The target is a bacterial serine protease.

Target sequence: MSVQSVPDIAGLAEHLRGVTVEVTDAGDLLGSGVLWPAGCVVTNAHVVRRPEATVRLVDGRCLRARVLARDVDADLALLGVLGTGLAAATLAEPDTVRIGSFVAAVGHPYGLRGALSAGIVCAIGPIERNGRPWIQADLRLAPGSSGGPLADAAGRIVGVNSRAAGSLALAVPLSVVARFVETARV

Starting minibinder sequence: SEAERLYAELAAEVRRRGSSEARARAAVDAVEELRRRFGDEVLISPFYDFEKKQLVLVLDGRGGLRMAAFDVSLDDFIEALGEYRRR

Predicted structure:
């Protein structure tokens, strides 16, 4: 074990790949998404601008997806999908990630299908006064990775990747994502 | 561009290494060198491609996108990255 006591990095990566989907429209890659418990997909609001999209699973299935909710300020969208045997991400406890924590992101950067970046959390909290909190990580987030999972060393989701700020990735913290999903389902 | 020439030289150096571990370390070192010298001009990123089981160095600059792929195991890539805290 060489990175912050991660006991099975290959299993971590395989799990994250299994819960990361491509989000496309008419064959064009828009970004990534996370298979969420109870048969839905979380992505960024900026990834899905139309009411429908296609979700491609790691096993090659393409599922029709319908936008159930969008929160532009949080940069989140919830997609409904119909399918059987869908994986579901394992969620961390909210607010357990720390500055210095190992994190990994999976997405579809630069057309790579299911690529992993890894890094360290550099900051947690609002960037702007009175703004919503963000996780900032020292890993590269490229086009095609927005909407994918950010996870801890145990493979549990700690956030949803949103965008790059220079050399840093910005991710929506799990507490914000979970609240959004709970609100959208009610 | 000068960044693209250095990228090509460093990629060739990585390719010449004889083991997955050596290639992984050389690739991480190459990323660090390019970021140190040209980080204000280009984006240089390592990604692990699960499908092809290769480490991919992506340079995204004014001259376009360049990619170089190397046979590196995931374990060796993550080991090489494990020096984040020591940088």
């Amino acid at each position: 074990m060489s990175v912050q006591s991660v006991p099975d990095i290959a299993g971590l990566a395989e799990h994250l790949r299994g819960v990361t989907v491509e989000v496309t429209d008419a064959g064009d890659l828009l970004g990534s998404g996370v298979l969420w418990p109870a048969g839905c997909v979380v992505t960024n609001a900026h990834v899905v601008r139309r009411p429908e999209a296609t979700v491609r699973l790691v096993d090659g299935r393409c599922l029709r997806a319908r936008v159930l909710a969008r929160d532009v300020d949080a940069d989140l969208a919830l997609l409904g999908v119909l399918g059987t045997g869908l994986a579901a991400a394992t969620l961390a406890e909210p607010d357990t990630v720390r500055i210095g924590s190992f994190v990994a992101a999976v997405g579809h950067p630069y057309g790579l299908r299911g690529a992993l970046s890894a890094g360290i959390v550099c900051a947690i909290g609002p960037i702007e006064r009175n703004g919503r909190p963000w996780i900032q990580a020292d890993l590269r987030l490229a086009p095609g990775s927005s909407g994918g999972p950010l996870a801890d060393a145990a493979g549990r989701i700690v956030g949803v990747n949103s965008r790059a700020a220079g050399s840093l990735a910005l991710a929506v913290p799990l507490s914000v994502v979970a609240r959004f999903v709970e609100t959208a389902r009610v | 561009s000068e960044a693209e020439r250095l990228y090509a030289e460093l990629a060739a150096e990585v390719r010449r290494r004889g083991s997955s571990e050596a290639r992984a370390r050389a690739a991480v070192d190459a990323v660090e060198e390019l970021r140190r010298r040209f980080g204000d001009e280009v984006l240089i990123s390592p990604f692990y491609d699960f499908e092809k089981k290769q480490l991919v160095l992506v340079l995204d600059g004014r001259g376009g996108l360049r990619m170089a792929a190397f046979d590196v195991s995931l374990d060796d890539f993550i080991e090489a990255l494990g020096e984040y805290r020591r940088r």

Every structure and every change in binding described here was computed, not measured.

According to the prediction, F50K made the binder far worse at holding the target. In the starting design, the loop residue Phe50 lay against the target's Ala13, Arg17, Val106, Gly114 and Leu116, and its backbone hydrogen-bonded to that of Gly114. With lysine there, the binder could not be placed reliably, probably because this largely nonpolar patch is a poor home for a charge. The starting design remained the template, the best design so far and the basis for the next swap.

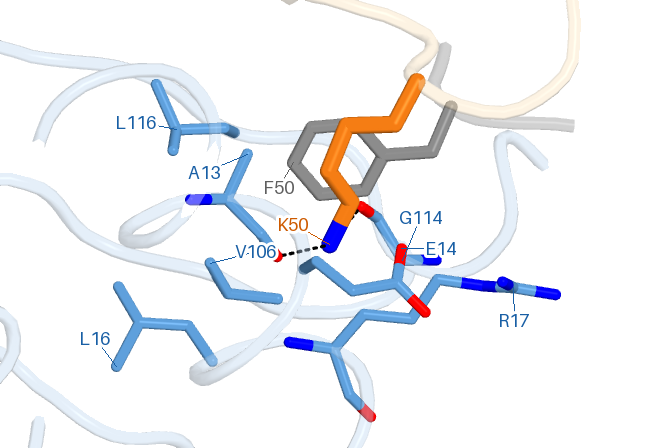
F50K near the target's Ala13, Arg17, Val106 and Leu116, with the old side chain gray, the new one orange and target residues blue. Dashes in these pictures mark polar contacts in a single prediction; some don't hold up in repeat predictions, and the text doesn't count them.

Following I44Y, predicted binding was essentially unaltered. Ile44, on the binder's first strand, only grazed the target's Arg140, and the larger tyrosine did no more. Binder residues Arg35 and Met67 lost their respective contacts with the target's Arg140 and Tyr110 at no evident cost. The swap was not kept.

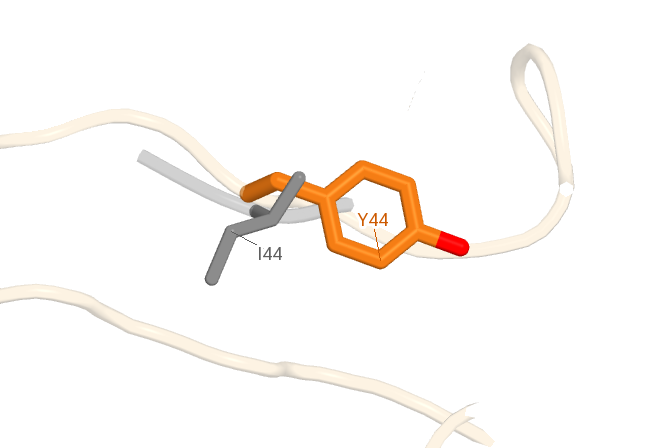
The I44Y swap, with no target residue close enough to be drawn.

The D60K mutant was predicted to be better able to bind the target. Asp60, on the binder's second strand, had rested against the target's Tyr110 and hydrogen-bonded to it, whereas lysine hardly reached that ring. The contacts therefore did not explain the gain, although removing a negative charge may have helped. This mutant became the template.

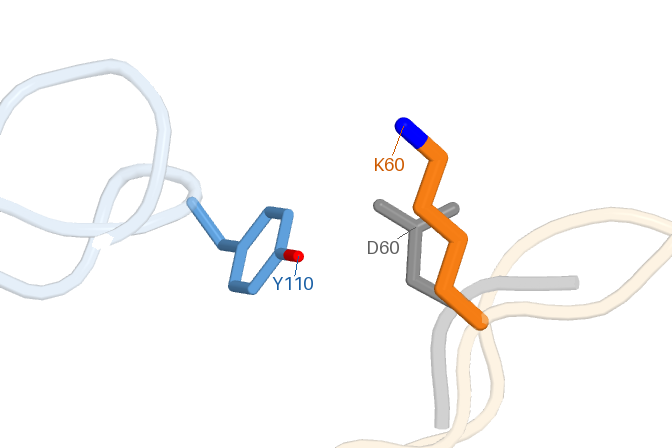
D60K beside the target's Tyr110.

Introduced into the new template, I44V produced no net change in computed binding. Valine, like isoleucine, merely brushed the target's Arg140, while the binder's Arg85 picked up a contact with the target's Gly119. With both a larger and a smaller residue tolerated, position 44 seemed to contribute little, and isoleucine stayed.

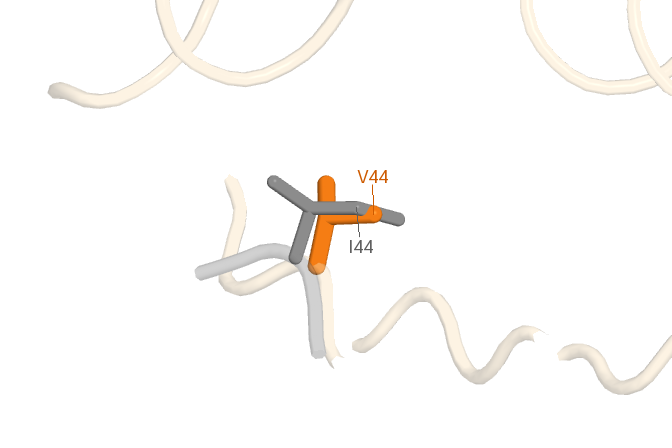
The I44V swap, with no target residue near enough to show.

F50Y was predicted to make the binder worse at holding the target. Tyrosine still met the target's Ala13 and Arg17, but lost the packing against Val106, Gly114 and Leu116, along with the backbone hydrogen bond. The added hydroxyl probably made the ring too long or too polar to settle into the patch. The template kept Phe50.

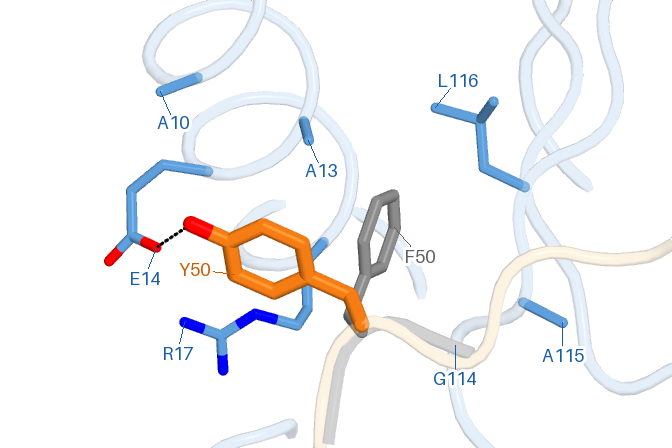
F50Y with the target's Ala13, Arg17, Gly114 and Leu116.

After F47Y, modelled binding was about the same. Phe47, on the binder's first strand, sat among the target's Pro109, Tyr110, Leu112 and Ser117. Tyrosine added a hydrogen bond to the backbone of the target's Arg140 but gave up Leu112, which the binder's Met67 now touched. These gains and losses may have cancelled, and the swap was set aside.

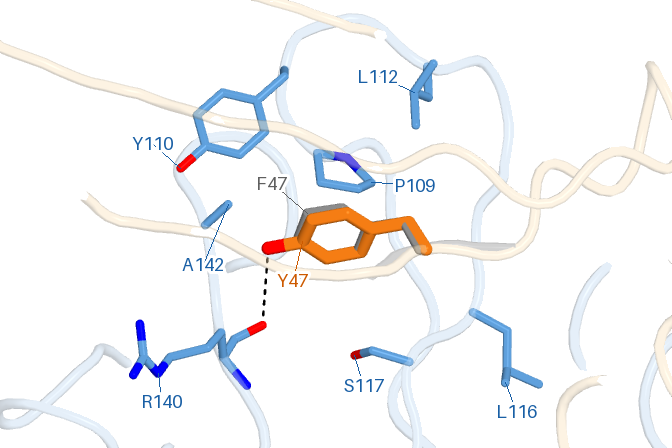
F47Y among the target's Pro109, Tyr110, Leu112, Ser117 and Arg140.

The D75W swap was expected to leave the binder far less able to bind the target. Asp75, on the binder's third helix, made only glancing contact with the target's Ile9 and Ala10, yet the tryptophan mutant gave no dependable model of the complex. A position with little contact may still lack room for so large a ring. The template was unchanged.

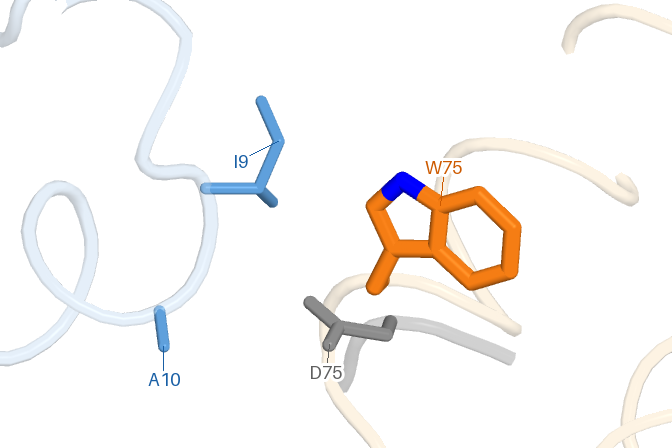
D75W next to the target's Ile9 and Ala10.

Placed in the template, D49V produced a large gain in predicted binding. Asp49, on the binder's first strand, had only skimmed the target's Leu112, Gly114 and Ala115, whereas valine packed against Leu112. Elsewhere, the binder's Lys60, Met67 and Leu81 gained contacts with the target's Tyr110, Leu112 and Ala118, respectively. Valine suits strands and is a better neighbor for leucine than a carboxylate is, so it may have both steadied the strand and extended the nonpolar interface. The swap was carried forward alongside D60K.

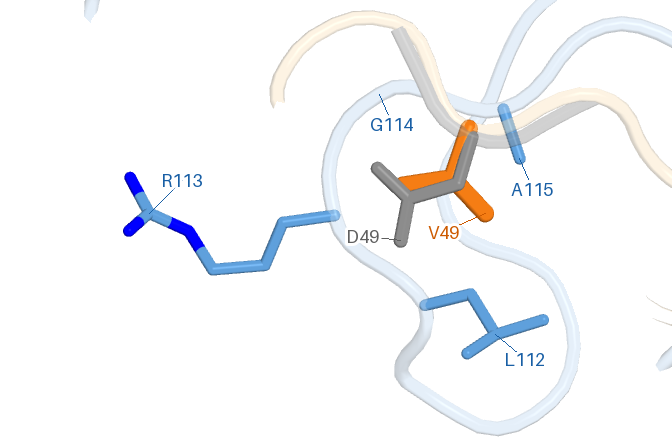
D49V with the target's Leu112, Arg113, Gly114 and Ala115.

According to the calculation, V49R made the binder worse at holding the target. Arginine still leaned on the target's Leu112, and the binder's Phe47 even gained a contact with the target's Ala142, so lost contacts were not the explanation. A compact, uncharged side chain probably suited this spot better than either charge. Val49 stayed.

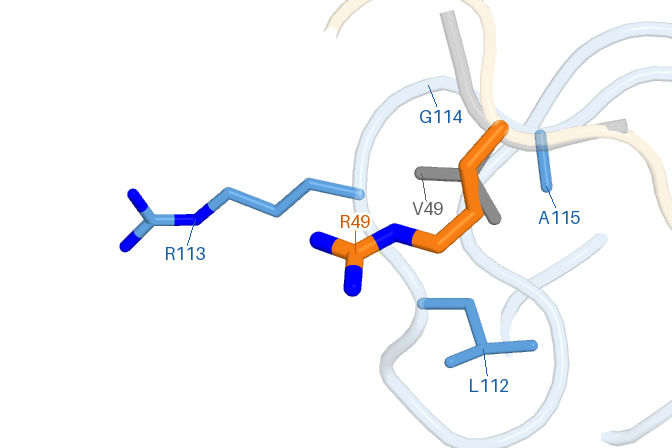
V49R beside the target's Leu112 and Arg113.

Following L74V, computed binding was reduced. In the template, Leu74 reached from the third helix to both Ile9 and Leu116 of the target, but the shorter valine met only Ile9. Less reach, perhaps together with valine's weaker preference for helices, could account for the loss. Leucine was retained.

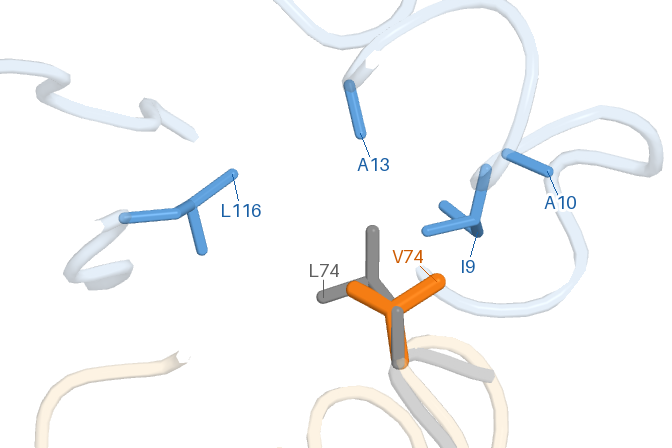
L74V facing the target's Ile9, Ala10, Ala13 and Leu116.

The K60H mutant was predicted to be about as able to bind the target as the template was. Histidine lay against the target's Tyr110, as lysine now did, and added a hydrogen bond to it. Aspartate had also bonded to this residue without coming out ahead, which suggested that the bond was worth little. The template kept Lys60.

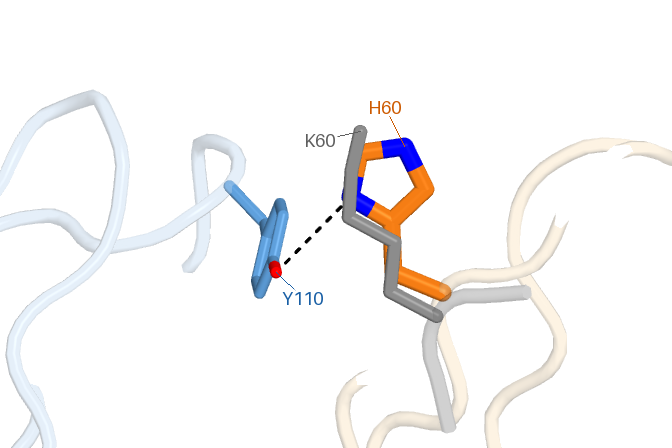
K60H next to the target's Tyr110.

Introduced into the template, Y48G produced a large loss in modelled binding. The backbone hydrogen bond between this first-strand position and the target's Leu116 survived, but the binder's Lys60, Leu81 and Arg85 lost their respective contacts with the target's Tyr110, Ala118 and Ile120. Such scattered losses suggested that the tyrosine side chain helped hold the binding face in shape, as flexible glycine could not. The swap was dropped.

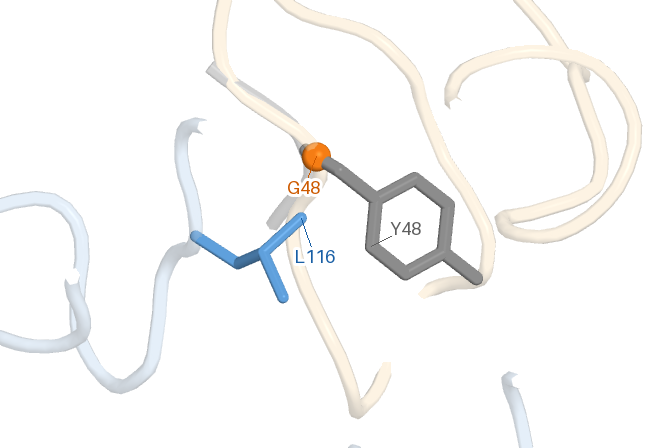
Y48G beside the target's Leu116.

In the prediction, V58N made the binder far worse at holding the target. Val58, on the binder's second strand, had pressed against the target's Tyr110, and with asparagine no trustworthy bound arrangement emerged. A polar amide was probably a poor partner for the aromatic ring, and it is also less at home in a strand. Val58 remained.

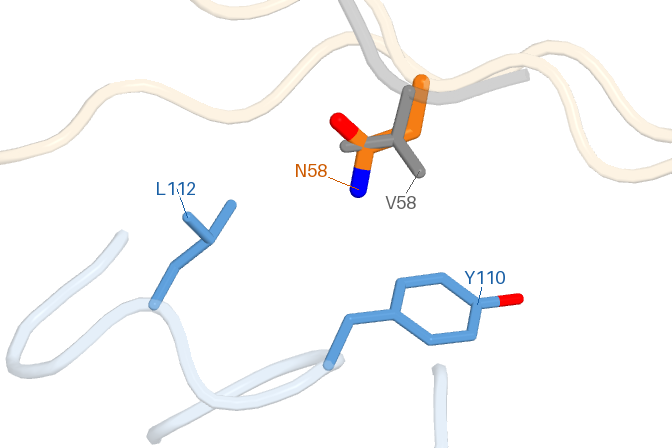
V58N with the target's Tyr110 and Leu112.

After L74D, predicted binding was greatly reduced. Aspartate gave up leucine's packing against the target's Ile9 and Leu116 and only grazed Ala10. The binder's Phe50 also lost its hydrogen bond and packing with the target's Gly114, and the binder's Arg35 parted from the target's Arg140. Together with L74V, this implied that shortening the nonpolar side chain was costly and replacing it with a charge much more so. The template was left as it was.

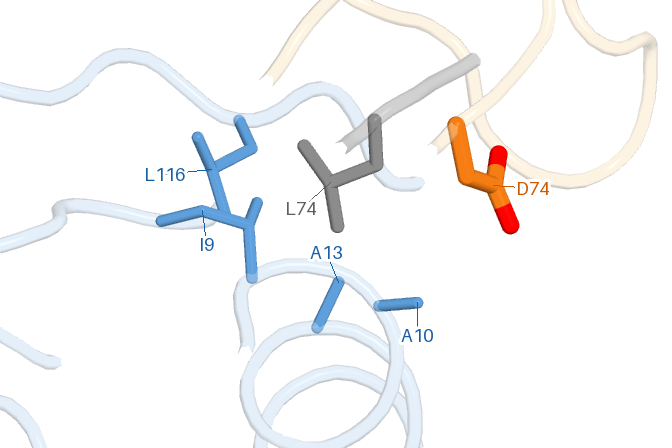
L74D near the target's Ile9, Ala10, Ala13 and Leu116.

The Y48L swap was computed to leave the binder far less able to bind the target. Leucine preserved the backbone hydrogen bond to the target's Leu116, and the contacts offered no explanation. Since neither glycine nor leucine could stand in for it, the tyrosine ring may have had a structural role that depended on its size and shape. Tyr48 was kept.

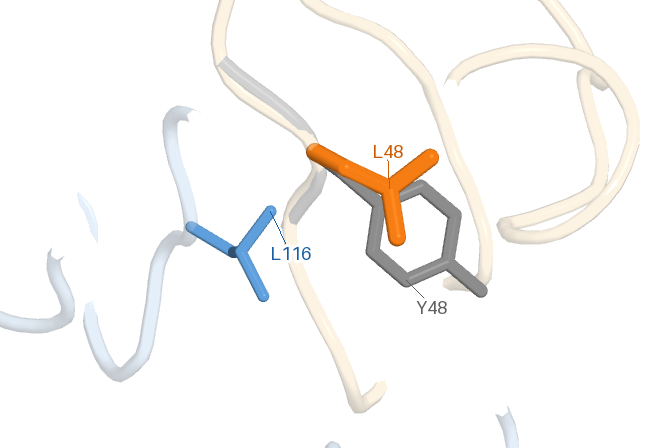
Y48L alongside the target's Leu116.

Placed in the template, K60Y produced a loss in predicted binding. Tyrosine rested on the target's Tyr110 as lysine had, but the binder's Ser45 lost its contact with the target's Arg140. Given that the smaller histidine ring was tolerated, the extra bulk may have nudged the neighboring strand out of place. Lys60 again stayed.

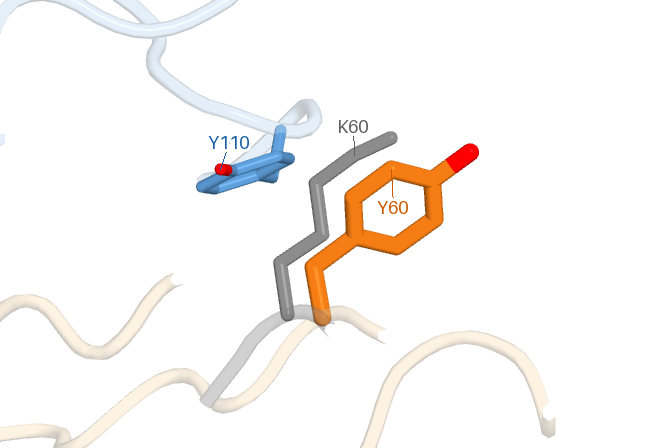
K60Y with the target's Tyr110.

According to the prediction, F50L made the binder better at holding the target. Leucine no longer packed against the target's Gly114, but kept the backbone hydrogen bond to it and the contacts with Ala13, Arg17, Val106 and Leu116. The binder's Phe47 also reached the target's Arg140 and Ala142. Unlike lysine and tyrosine, leucine is wholly nonpolar, and being smaller than phenylalanine it may have let the adjoining strand sit closer. This mutant became the template.

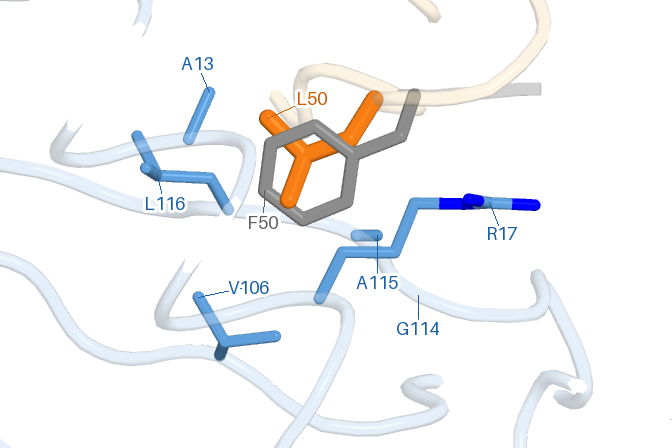
F50L among the target's Ala13, Arg17, Val106, Gly114 and Leu116.

Following F47Y in this newer template, computed binding was again essentially unaltered. Tyrosine hydrogen-bonded to the backbone of the target's Arg140 and this time kept Leu112, but lost the packing against Arg140 and Ala142. The binder's Arg85 exchanged a contact with the target's Ile120 for one with Met1. A polar bond gained at the expense of packing again appeared to be an even trade, and Phe47 stayed.

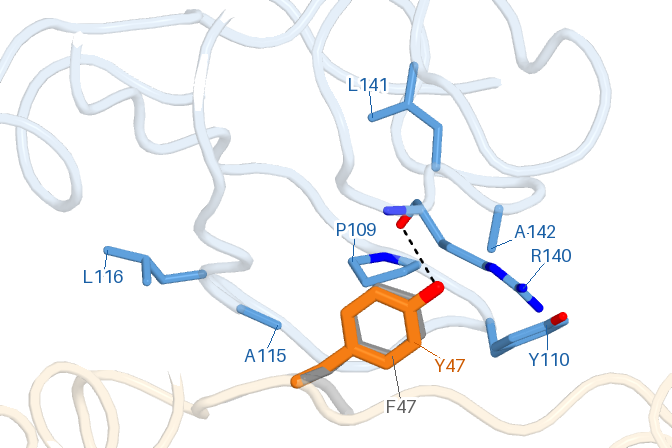
F47Y with the target's Pro109, Tyr110, Arg140 and Ala142.

The best design overall carried D49V, F50L and D60K. It was predicted to bind far better than the starting design, and its interface was modelled with confidence.

Final minibinder sequence: SEAERLYAELAAEVRRRGSSEARARAAVDAVEELRRRFGDEVLISPFYVLEKKQLVLVLKGRGGLRMAAFDVSLDDFIEALGEYRRR

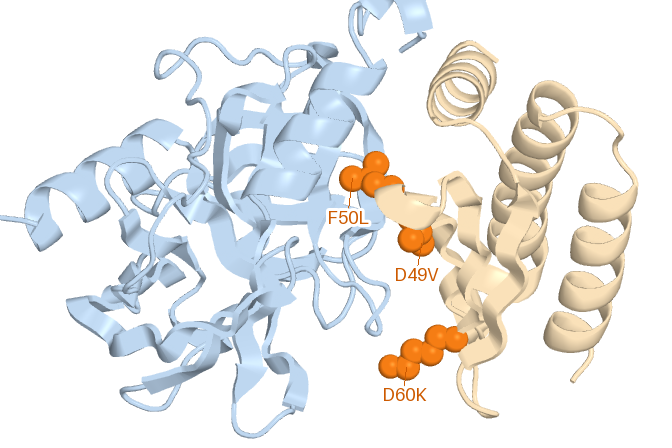
The whole final complex, with the target pale blue, the binder pale orange and the side chains that differ from the start as orange spheres.

The predictions favored a binder that laid its first strand and the following loop along the target, with backbone hydrogen bonds from positions 48 and 50 to the target's Leu116 and Gly114. Along that stretch they preferred phenylalanine or tyrosine at 47, tyrosine at 48, a compact nonpolar residue at 49 against the target's Leu112, and leucine at 50 in the patch around the target's Ala13, Val106 and Leu116. Valine at 58 on the target's Tyr110 and leucine at 74 on its Ile9 extended the nonpolar contact, while lysine or histidine served best at 60. The final model also showed salt bridges from the binder's Glu51 and Arg85 to the target's Arg17 and Asp138, respectively, though no swap tested their value.

The predictions disfavored charged side chains at binder positions 49, 50 and 74, a polar amide at 58, aspartate at 60, and smaller residues at 48 or 74. They also went against the bulk of tyrosine at 50 or 60 and of tryptophan at 75. Overall, they rewarded well-fitted nonpolar side chains, while added side-chain hydrogen bonds brought no clear gain.